# A minibinder on a bacterial YdhG-like domain, substitution by substitution

The surface covered here is a patch of strands, loops and helix on a YdhG-like domain-containing protein from Bacteria. It mixes exposed tryptophans and a methionine with a cluster of lysines, so it offers both greasy and positively charged ground. The binder is a 67-residue minibinder with three helices. Both structures and outcomes are computed: each mutant is judged from a predicted complex and how favorable its interface looks, never from a measurement.

Target sequence: MNPSERIDELIAGLTDWRGKTLASLRKTILEADGEIIEEWKWMGSPVWSRDGMIAVANAHKEKVKITFTNGASLPDPDKLFNAGLGGNKWRAIDLFEGDKIDASAMKNLILAAIAFNQGKSKKKAAPAATRAKAQERKE

Starting binder sequence: DEELEKEIKKLYKSIYANIKEEDYIDAELDVVELLKLRPDDKKAKKLKIKIKRKMKEYMKKYLAYFQ

The predicted pose of the binder on its target:
């Protein structure tokens, strides 16, 4: 069973507001960028990735949480993040029954996460070649 | 060293808070970061094992919707 089929089954199995919330998050994420892939990690959690991990979601008894693994490095002008605010790496959004997802703000946050991942890849690829050449000349 | 110890303390506080709230993925993200900063931290290694066990138990309960 592929990751998208596992996510389908998870959402279908959550017959209350949490399934609807996960479905809405998933739709919003996939609409933000056509090259986002779905994964199934942490022994049962939906993950969305492009050029690295973007986010992971979990349904809890009384909340749905989506965690952005590099959230502390992302602009959040609409103040969507409400968890992990003291940390240096991840941020999360805890959603409760009746909460509305701002699809436009969420898409912007997803795009910021992709841009962060792409900036990280570019930084790693470029310095190795330049550094080796510079080291040779100085020594 | 002072900045490292401050960061380690902050990560421990976050780990315990997340375990208490059953936010095991967030707790694992913190313990992984802690072990990048201090790979030989024995307490953090034990916490990583505990978090994985609790996450497995938690996921079994919720994945029962597939069965």
């Amino acid at each position: 069973m592929n990751p998208s089929e596992r996510i389908d089954e998870l959402i279908a199995g959550l017959t209350d507001w949490r399934g609807k919330t996960l479905a809405s998050l998933r739709k919003t994420i996939l609409e933000a960028d056509g090259e986002i892939i779905e994964e199934w990690k942490w022994m049962g959690s939906p993950v969305w990735s492009r050029d690295g991990m973007i986010a992971v979601a979990n349904a809890h008894k009384e909340k749905v949480k989506i965690t952005f693994t590099n959230g502390a490095s992302l602009p959040d002008p609409d103040k969507l993040f409400n968890a992990g605010l003291g940390g240096n790496k991840w941020r999360a959004i805890d959603l409760f029954e009746g909460d509305k997802i701002d699809a436009s703000a969420m898409k912007n946050l997803i795009l910021a996460a992709i841009a962060f991942n792409q900036g990280k890849s570019k930084k790693k690829a470029a310095p190795a070649a330049t550094r080796a050449k510079a080291q040779e000349r100085k020594e | 060293d002072e900045e490292l110890e401050k960061e380690i303390k902050k990560l421990y506080k976050s780990i315990y808070a997340n375990i208490k709230e059953e936010d095991y993925i967030d707790a694992e993200l913190d313990v992984v970061e802690l072990l990048k900063l201090r790979p030989d931290d024995k307490k953090a290694k034990k916490l990583k094992i505990k978090i994985k066990r609790k996450m497995k138990e938690y996921m079994k309960k919720y994945l029962a919707y597939f069965q």

At the start, the binder's Asp23 and Asp26 face target Lys63 and Lys65. Its Ile25 and Leu29 rest on target Trp42, Val56, Thr69 and Trp90, while Met55 and Met59 lie against target Met43. The baseline is always the best design so far, and each mutant is compared with it.

## 1. Phenylalanine in place of Lys10, isoleucine in place of Leu29

Problem: Lys10 sits on helix 1 and Leu29 on helix 2. Is it true that these two substitutions together would leave binding to the target unaffected?

Solution: No, predicted binding would drop sharply, and the baseline stays. Lys10 is only loosely near target Gly86 and Asn88, whereas Leu29 lies against Thr69 and Trp90. The mutant has no reliable predicted placement, so its contacts cannot explain the loss or say which substitution matters.

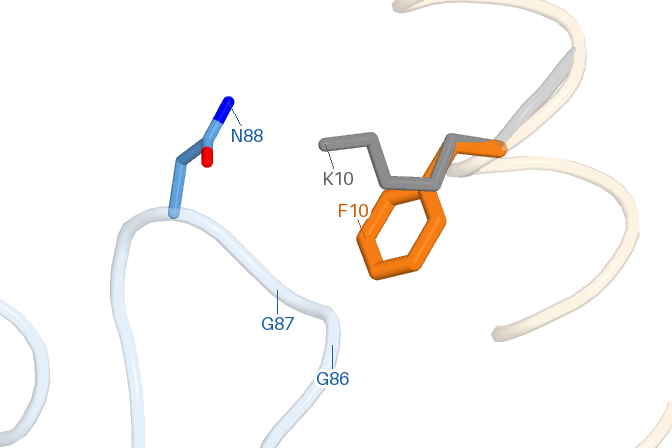
Phenylalanine in place of Lys10, laid onto the earlier design's pose near target Gly86, Gly87 and Asn88, with the old side chain gray, the new one orange and the target blue. Only one of the repeated predictions is pictured each time, with dashes for its possible hydrogen bonds; a bond that most other predictions lack is treated as absent in the text.

## 2. Glutamate in place of Asp26, leucine in place of Glu28

Problem: Both positions are on helix 2. Would you expect this pair to help the binder engage the target?

Solution: Yes, it should help, by a plain predicted margin, and the mutant becomes the baseline. Asp26 forms a salt bridge with target Lys65, a hydrogen bond to Thr67 and a contact with Trp90. Glu26 keeps the hydrogen bond and touches all three residues, though the salt bridge is no longer seen. Residue 28 stays at the edge of Trp42 either way. These contacts do not clearly explain the gain, and the two substitutions are not separated.

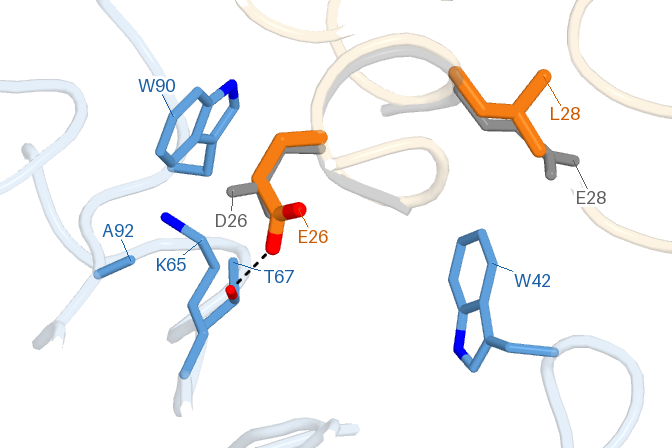
Glutamate in place of Asp26 and leucine in place of Glu28, with target Trp42, Lys65, Thr67, Trp90 and Ala92.

## 3. Histidine in place of Glu26

Problem: Position 26, on helix 2, now carries glutamate. Is the effect of histidine here on predicted affinity positive, negative, or null?

Solution: Negative, and strongly so; the baseline is kept. Glu26 lies against target Lys65, Thr67 and Trp90 and hydrogen-bonds to Thr67. With His26 the model finds no trustworthy arrangement to compare. Losing a negative charge beside Lys65 may be part of the cause.

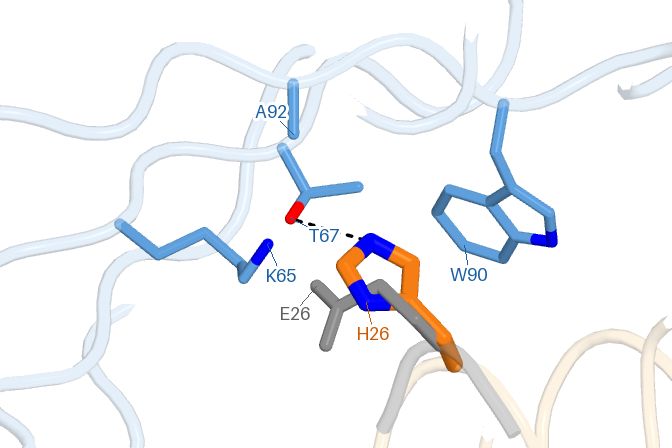
Histidine in place of Glu26, with target Lys65, Thr67, Trp90 and Ala92.

## 4. Alanine in place of Glu22

Problem: Glu22 is in the loop before helix 2. Is this substitution an upgrade?

Solution: No, more of a sidegrade: predicted binding is about level, and the baseline does not change. Glu22 is only marginally close to target His60, and so is Ala22. The binder's Tyr58 loses its packing against His60, apparently at little cost. Removing a side chain that does so little here would be expected to matter little.

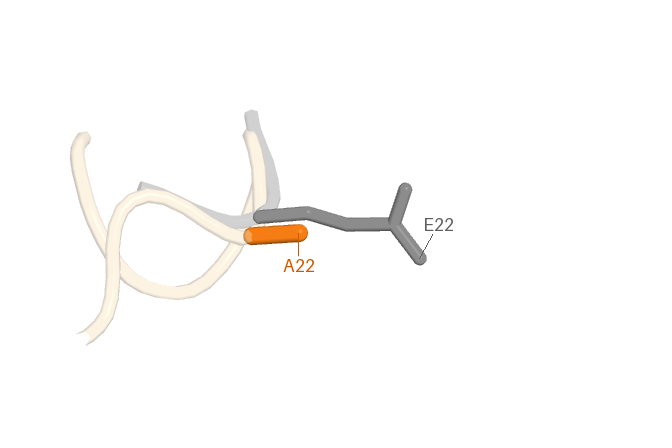
Alanine in place of Glu22, with no target residue close enough to be drawn.

## 5. Arginine in place of Met55

Problem: Met55 is on helix 3. Is it true that arginine here would leave binding to the target unaffected?

Solution: No, binding would rise plainly by prediction, and this mutant is the new baseline. Met55 only rests against target Met43. Arg55 keeps that contact and adds hydrogen bonds to Ser45, Asn58 and the backbone of Met43. Tyr58 gives up its contacts with His60, while Val32 gains one with Trp42. Arginine's polar, charged end probably suits this spot because it can hydrogen-bond where methionine offers mainly greasy contact.

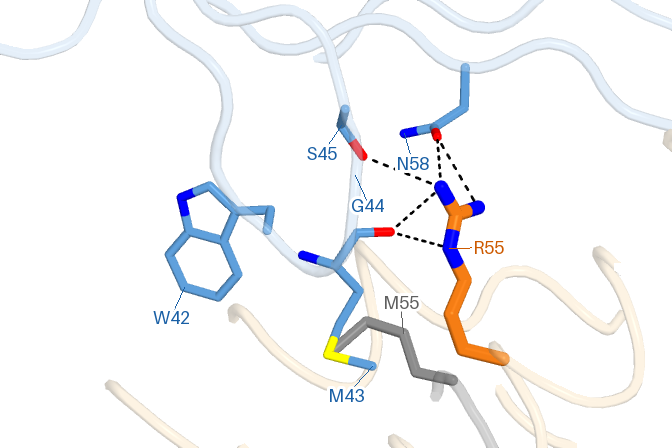
Arginine in place of Met55, with target Trp42, Met43, Gly44, Ser45 and Asn58.

## 6. Tyrosine in place of Leu29

Problem: Leu29 is on helix 2. Would you expect tyrosine to help this binder engage the target?

Solution: No, it should hinder engagement badly, according to the prediction, so the baseline holds. Leu29 sits against target Trp42, Thr69 and Trp90. The tyrosine mutant yields no dependable pose, so its own contacts are unknown. A larger, more polar side chain may simply not fit where leucine does.

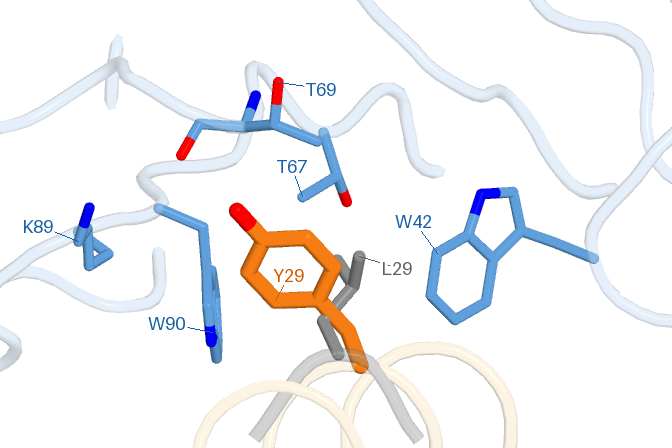
Tyrosine in place of Leu29, laid onto the earlier design's pose, with target Trp42, Thr67, Thr69, Lys89 and Trp90.

## 7. Tryptophan in place of Glu26

Problem: This returns to position 26 on helix 2. Is the effect of tryptophan on predicted affinity positive, negative, or null?

Solution: Negative, by a plain margin, and the baseline remains. Trp26 keeps Glu26's contacts with target Lys65, Thr67 and Trp90 and adds Gly84, Arg91 and Ala92. Elsewhere, Asp23 loses its salt bridge with Lys63 and Lys10 its hydrogen bond to Asn88, though Glu22 gains a salt bridge with Lys61. More contact is not better here, perhaps because the acid near Lys65 is gone.

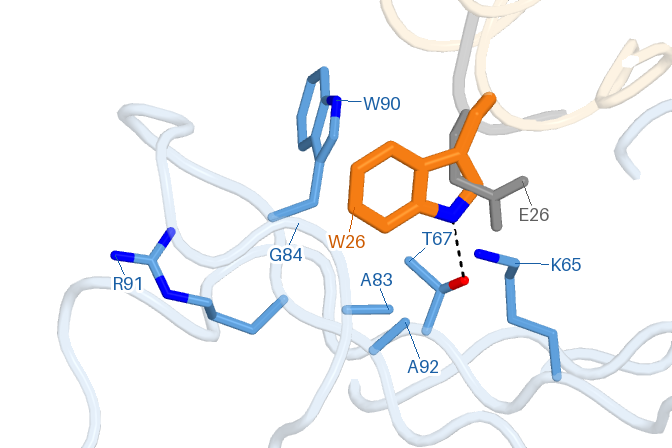
Tryptophan in place of Glu26, with target Lys65, Thr67, Ala83, Gly84, Trp90, Arg91 and Ala92.

## 8. Glutamate in place of Asp23, glutamine in place of Lys45

Problem: Asp23 is in the loop before helix 2, and Lys45 is on helix 3. Is this pair an upgrade?

Solution: No, more of a sidegrade, with predicted binding about the same and the baseline unchanged. Glu23 keeps Asp23's salt bridges with target Lys63 and Lys65 and adds a hydrogen bond to His60. Residue 45 has no lasting contact with the target before or after. The likely reason is that either acid at 23 can satisfy the lysines.

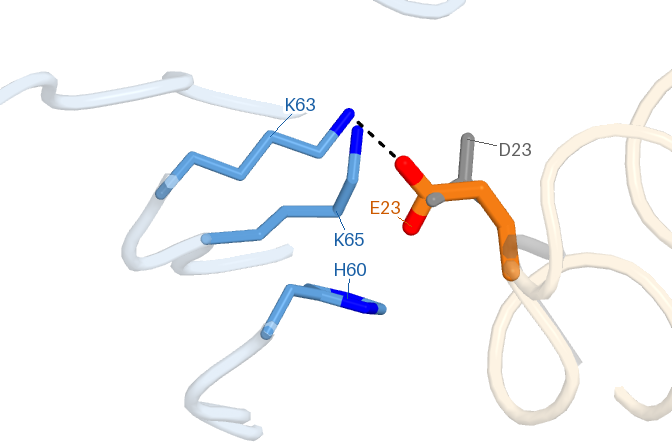
Glutamate in place of Asp23, with target His60, Lys63 and Lys65.

## 9. Phenylalanine in place of Leu63

Problem: Leu63 lies in the loop after helix 3. Is it true that phenylalanine would leave binding to the target unaffected?

Solution: No, binding would rise, a plain predicted gain that makes this mutant the baseline. Leu63 is merely near target Arg18 and Ala59, but Phe63 settles against Leu14, Ala59 and His60. Glu22 also gains a salt bridge with Lys61, and Arg55 now hydrogen-bonds to the backbones of Trp42 and Gly44 instead of Met43. The larger aromatic side chain probably covers greasy surface that leucine leaves open.

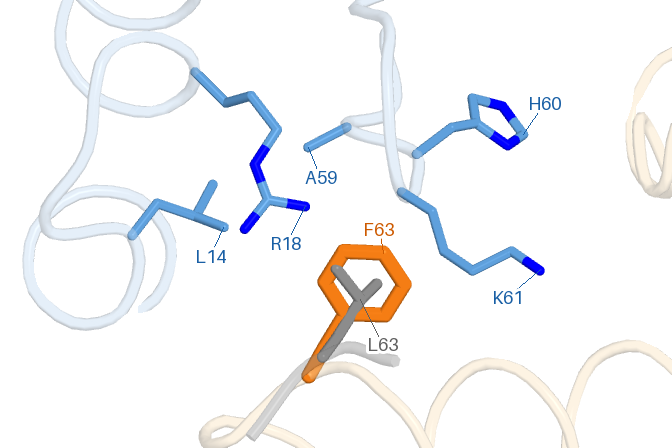
Phenylalanine in place of Leu63, with target Leu14, Arg18, Ala59, His60 and Lys61.

## 10. Lysine in place of Glu2, phenylalanine in place of Tyr65

Problem: Glu2 is on helix 1, and Tyr65 is in the loop after helix 3. Would you expect the pair to help this binder engage the target?

Solution: No, it should hinder engagement, plainly though not drastically in the prediction; the baseline stands. Residue 2 has no steady target contact in either form. Tyr65 hydrogen-bonds to target Arg6 and touches Glu9, Leu10 and Trp40, while Phe65 moves to Gly13 and Leu14. Losing the polar hydroxyl may hurt, but the pair is not separated.

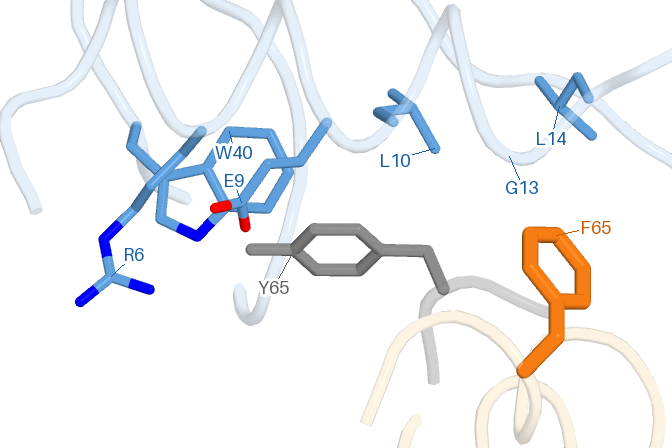
Phenylalanine in place of Tyr65, with target Arg6, Glu9, Leu10, Gly13, Leu14 and Trp40.

## 11. Threonine in place of Arg55

Problem: Position 55, on helix 3, now holds arginine. Is the effect of threonine on predicted affinity positive, negative, or null?

Solution: Negative, by a large margin, so the baseline is retained. Arg55 hydrogen-bonds to target Ser45, Asn58 and the backbones of Trp42 and Gly44. Thr55 keeps only the packing against Met43. Tyr58 and Glu22 also lose their contacts with Lys61. Threonine is polar, but it is probably too short to replace arginine.

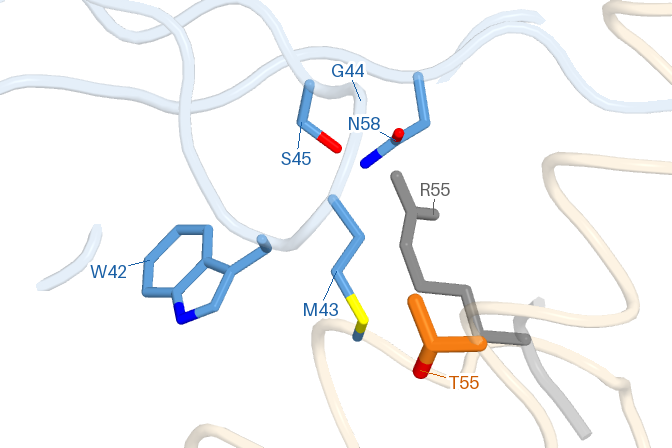
Threonine in place of Arg55, with target Trp42, Met43, Gly44, Ser45 and Asn58.

## 12. Methionine in place of Arg55, methionine in place of Tyr62

Problem: Both residues are on helix 3. Is this double substitution an upgrade?

Solution: No, a downgrade, and a severe one by prediction; the baseline carries on. Met55 touches target Trp42 but makes none of Arg55's hydrogen bonds. Tyr62's packing on Lys61 is lost, and the whole binder shifts on the target. Losing arginine's hydrogen bonds is a plausible cause, but the share owed to Tyr62 is unknown.

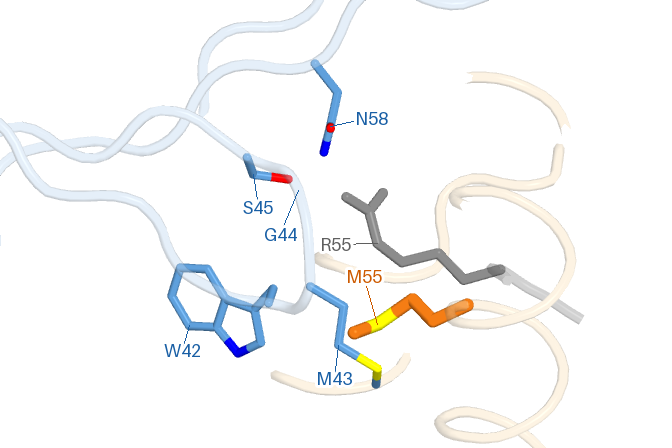
Methionine in place of Arg55, with target Trp42, Met43, Gly44, Ser45 and Asn58.

## 13. Glutamine in place of Glu7

Problem: Glu7 is on helix 1. Is it true that glutamine would leave binding to the target unaffected?

Solution: Yes, essentially unaffected in the prediction, and the baseline is not replaced. Glu7 hydrogen-bonds to target Asn88, and Gln7 has no steady contact. Meanwhile, the binder's Glu33 forms a salt bridge with Lys89, which may offset the loss.

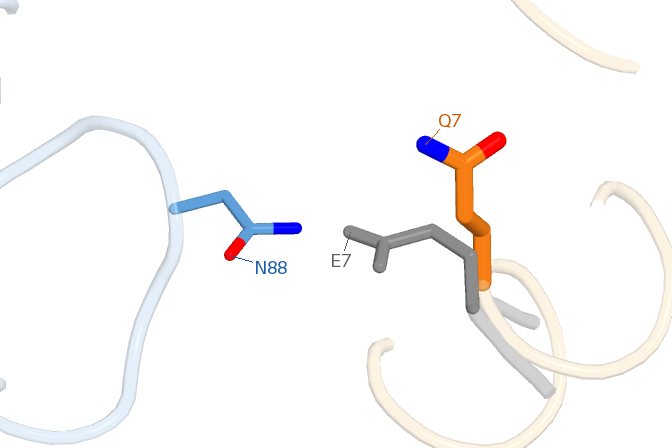
Glutamine in place of Glu7, with target Asn88.

## 14. Tryptophan in place of Asp23, isoleucine in place of Glu26

Problem: Asp23 is in the loop before helix 2, and Glu26 is on that helix. Would you expect this pair to help the binder engage the target?

Solution: No, it should hinder engagement severely, by prediction, and the baseline survives. Asp23 bridges target Lys63 and Lys65, while Glu26 touches Lys65, Thr67 and Trp90. The mutant gives no pose worth trusting. Removing two negative charges beside lysines is a likely reason, though neither substitution is tested alone here.

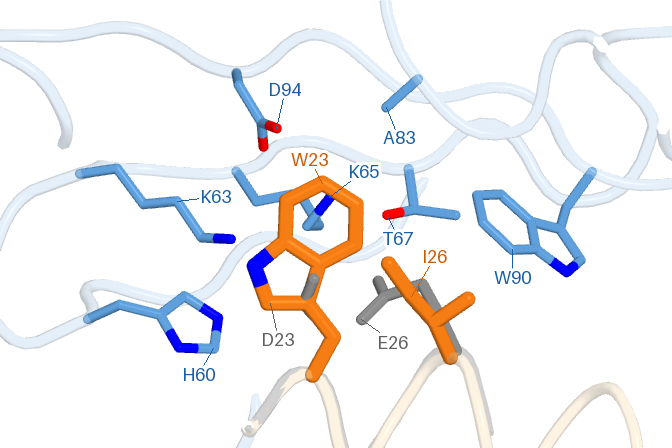
Tryptophan in place of Asp23 and isoleucine in place of Glu26, laid onto the earlier design's pose, with target His60, Lys63, Lys65, Thr67, Ala83, Trp90 and Asp94.

## 15. Valine in place of Glu3

Problem: Glu3 is near the start of helix 1. Is the effect of valine on predicted affinity positive, negative, or null?

Solution: Null, and the baseline is left as it is. Neither Glu3 nor Val3 keeps a steady contact with the target, which fits the flat result.

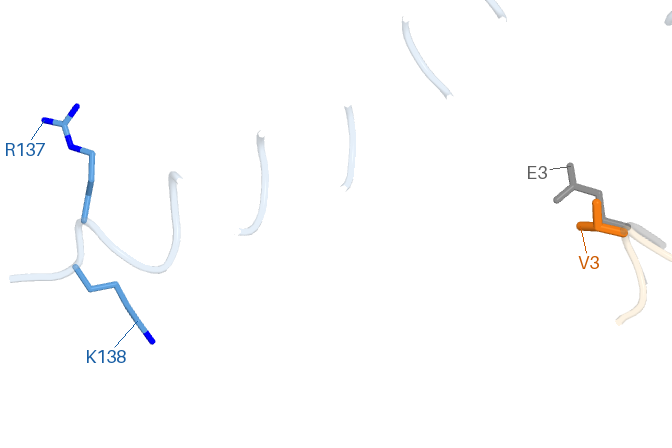
Valine in place of Glu3, with target Arg137 and Lys138.

## 16. Valine in place of Ile25, methionine in place of Asp30

Problem: Both positions are on helix 2. Is this pair an upgrade?

Solution: No, a downgrade, of plain size in the prediction, and the baseline stays. Ile25 touches target Trp42 and Val56, but Val25 reaches only Val56. Asp30 hydrogen-bonds to Trp90, while Met30 merely packs against it. Leu29 also loses its contact with Trp90. The smaller side chain and the lost hydrogen bond may both contribute, but they cannot be told apart.

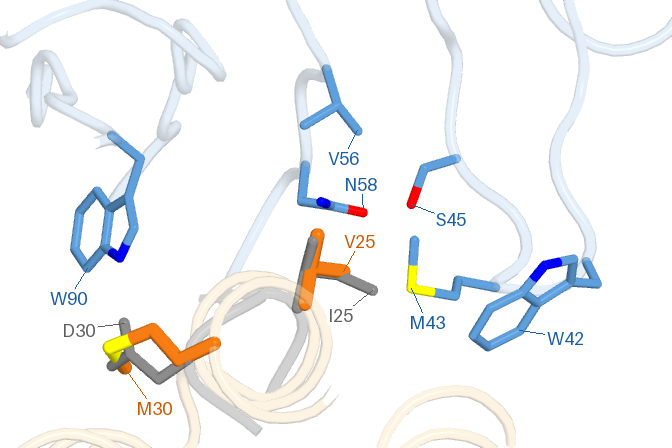
Valine in place of Ile25 and methionine in place of Asp30, with target Trp42, Met43, Ser45, Val56, Asn58 and Trp90.

## The best design

The overall best is the mutant from trial 9. It carries Glu26, Leu28, Arg55 and Phe63, and is predicted to bind far better than the start.

Final binder sequence: DEELEKEIKKLYKSIYANIKEEDYIEALLDVVELLKLRPDDKKAKKLKIKIKRKRKEYMKKYFAYFQ

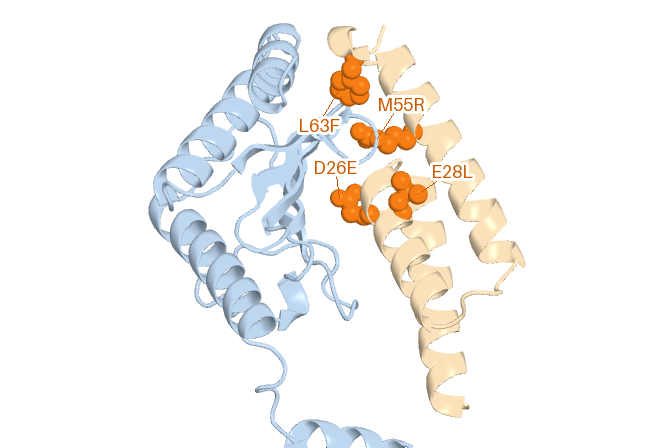
The whole final complex, with the target pale blue, the binder pale orange and the side chains that differ from the start as orange spheres.

## What this target wants from a binder

The predictions most clearly favor arginine at binder position 55, where it can hydrogen-bond around target Trp42, Gly44, Ser45 and Asn58. Methionine and threonine both fare worse there, although methionine's later test came with a second substitution.

Near target Lys63 and Lys65, they favor acids. Aspartate and glutamate look interchangeable at position 23. Glutamate is the best choice seen at 26, where histidine and tryptophan each lose ground alone. Its advantage over aspartate is less certain, because it arrived together with Leu28.

Against Trp42, Thr69 and Trp90, leucine at 29 is favored and tyrosine is best avoided; isoleucine is doubtful, having been tried only in a pair. At 63, a large aromatic side chain is favored over leucine. Keeping Ile25, Asp30, Tyr62 and Tyr65 seems prudent, but each was changed only alongside another residue.

Positions 3 and 7 tolerate change in these predictions. So does 22, though it was tested before its salt bridge with target Lys61 appeared. The broader lesson is that added contact alone is a poor guide: tryptophan at 26 touches more of the target and is still predicted to bind less well.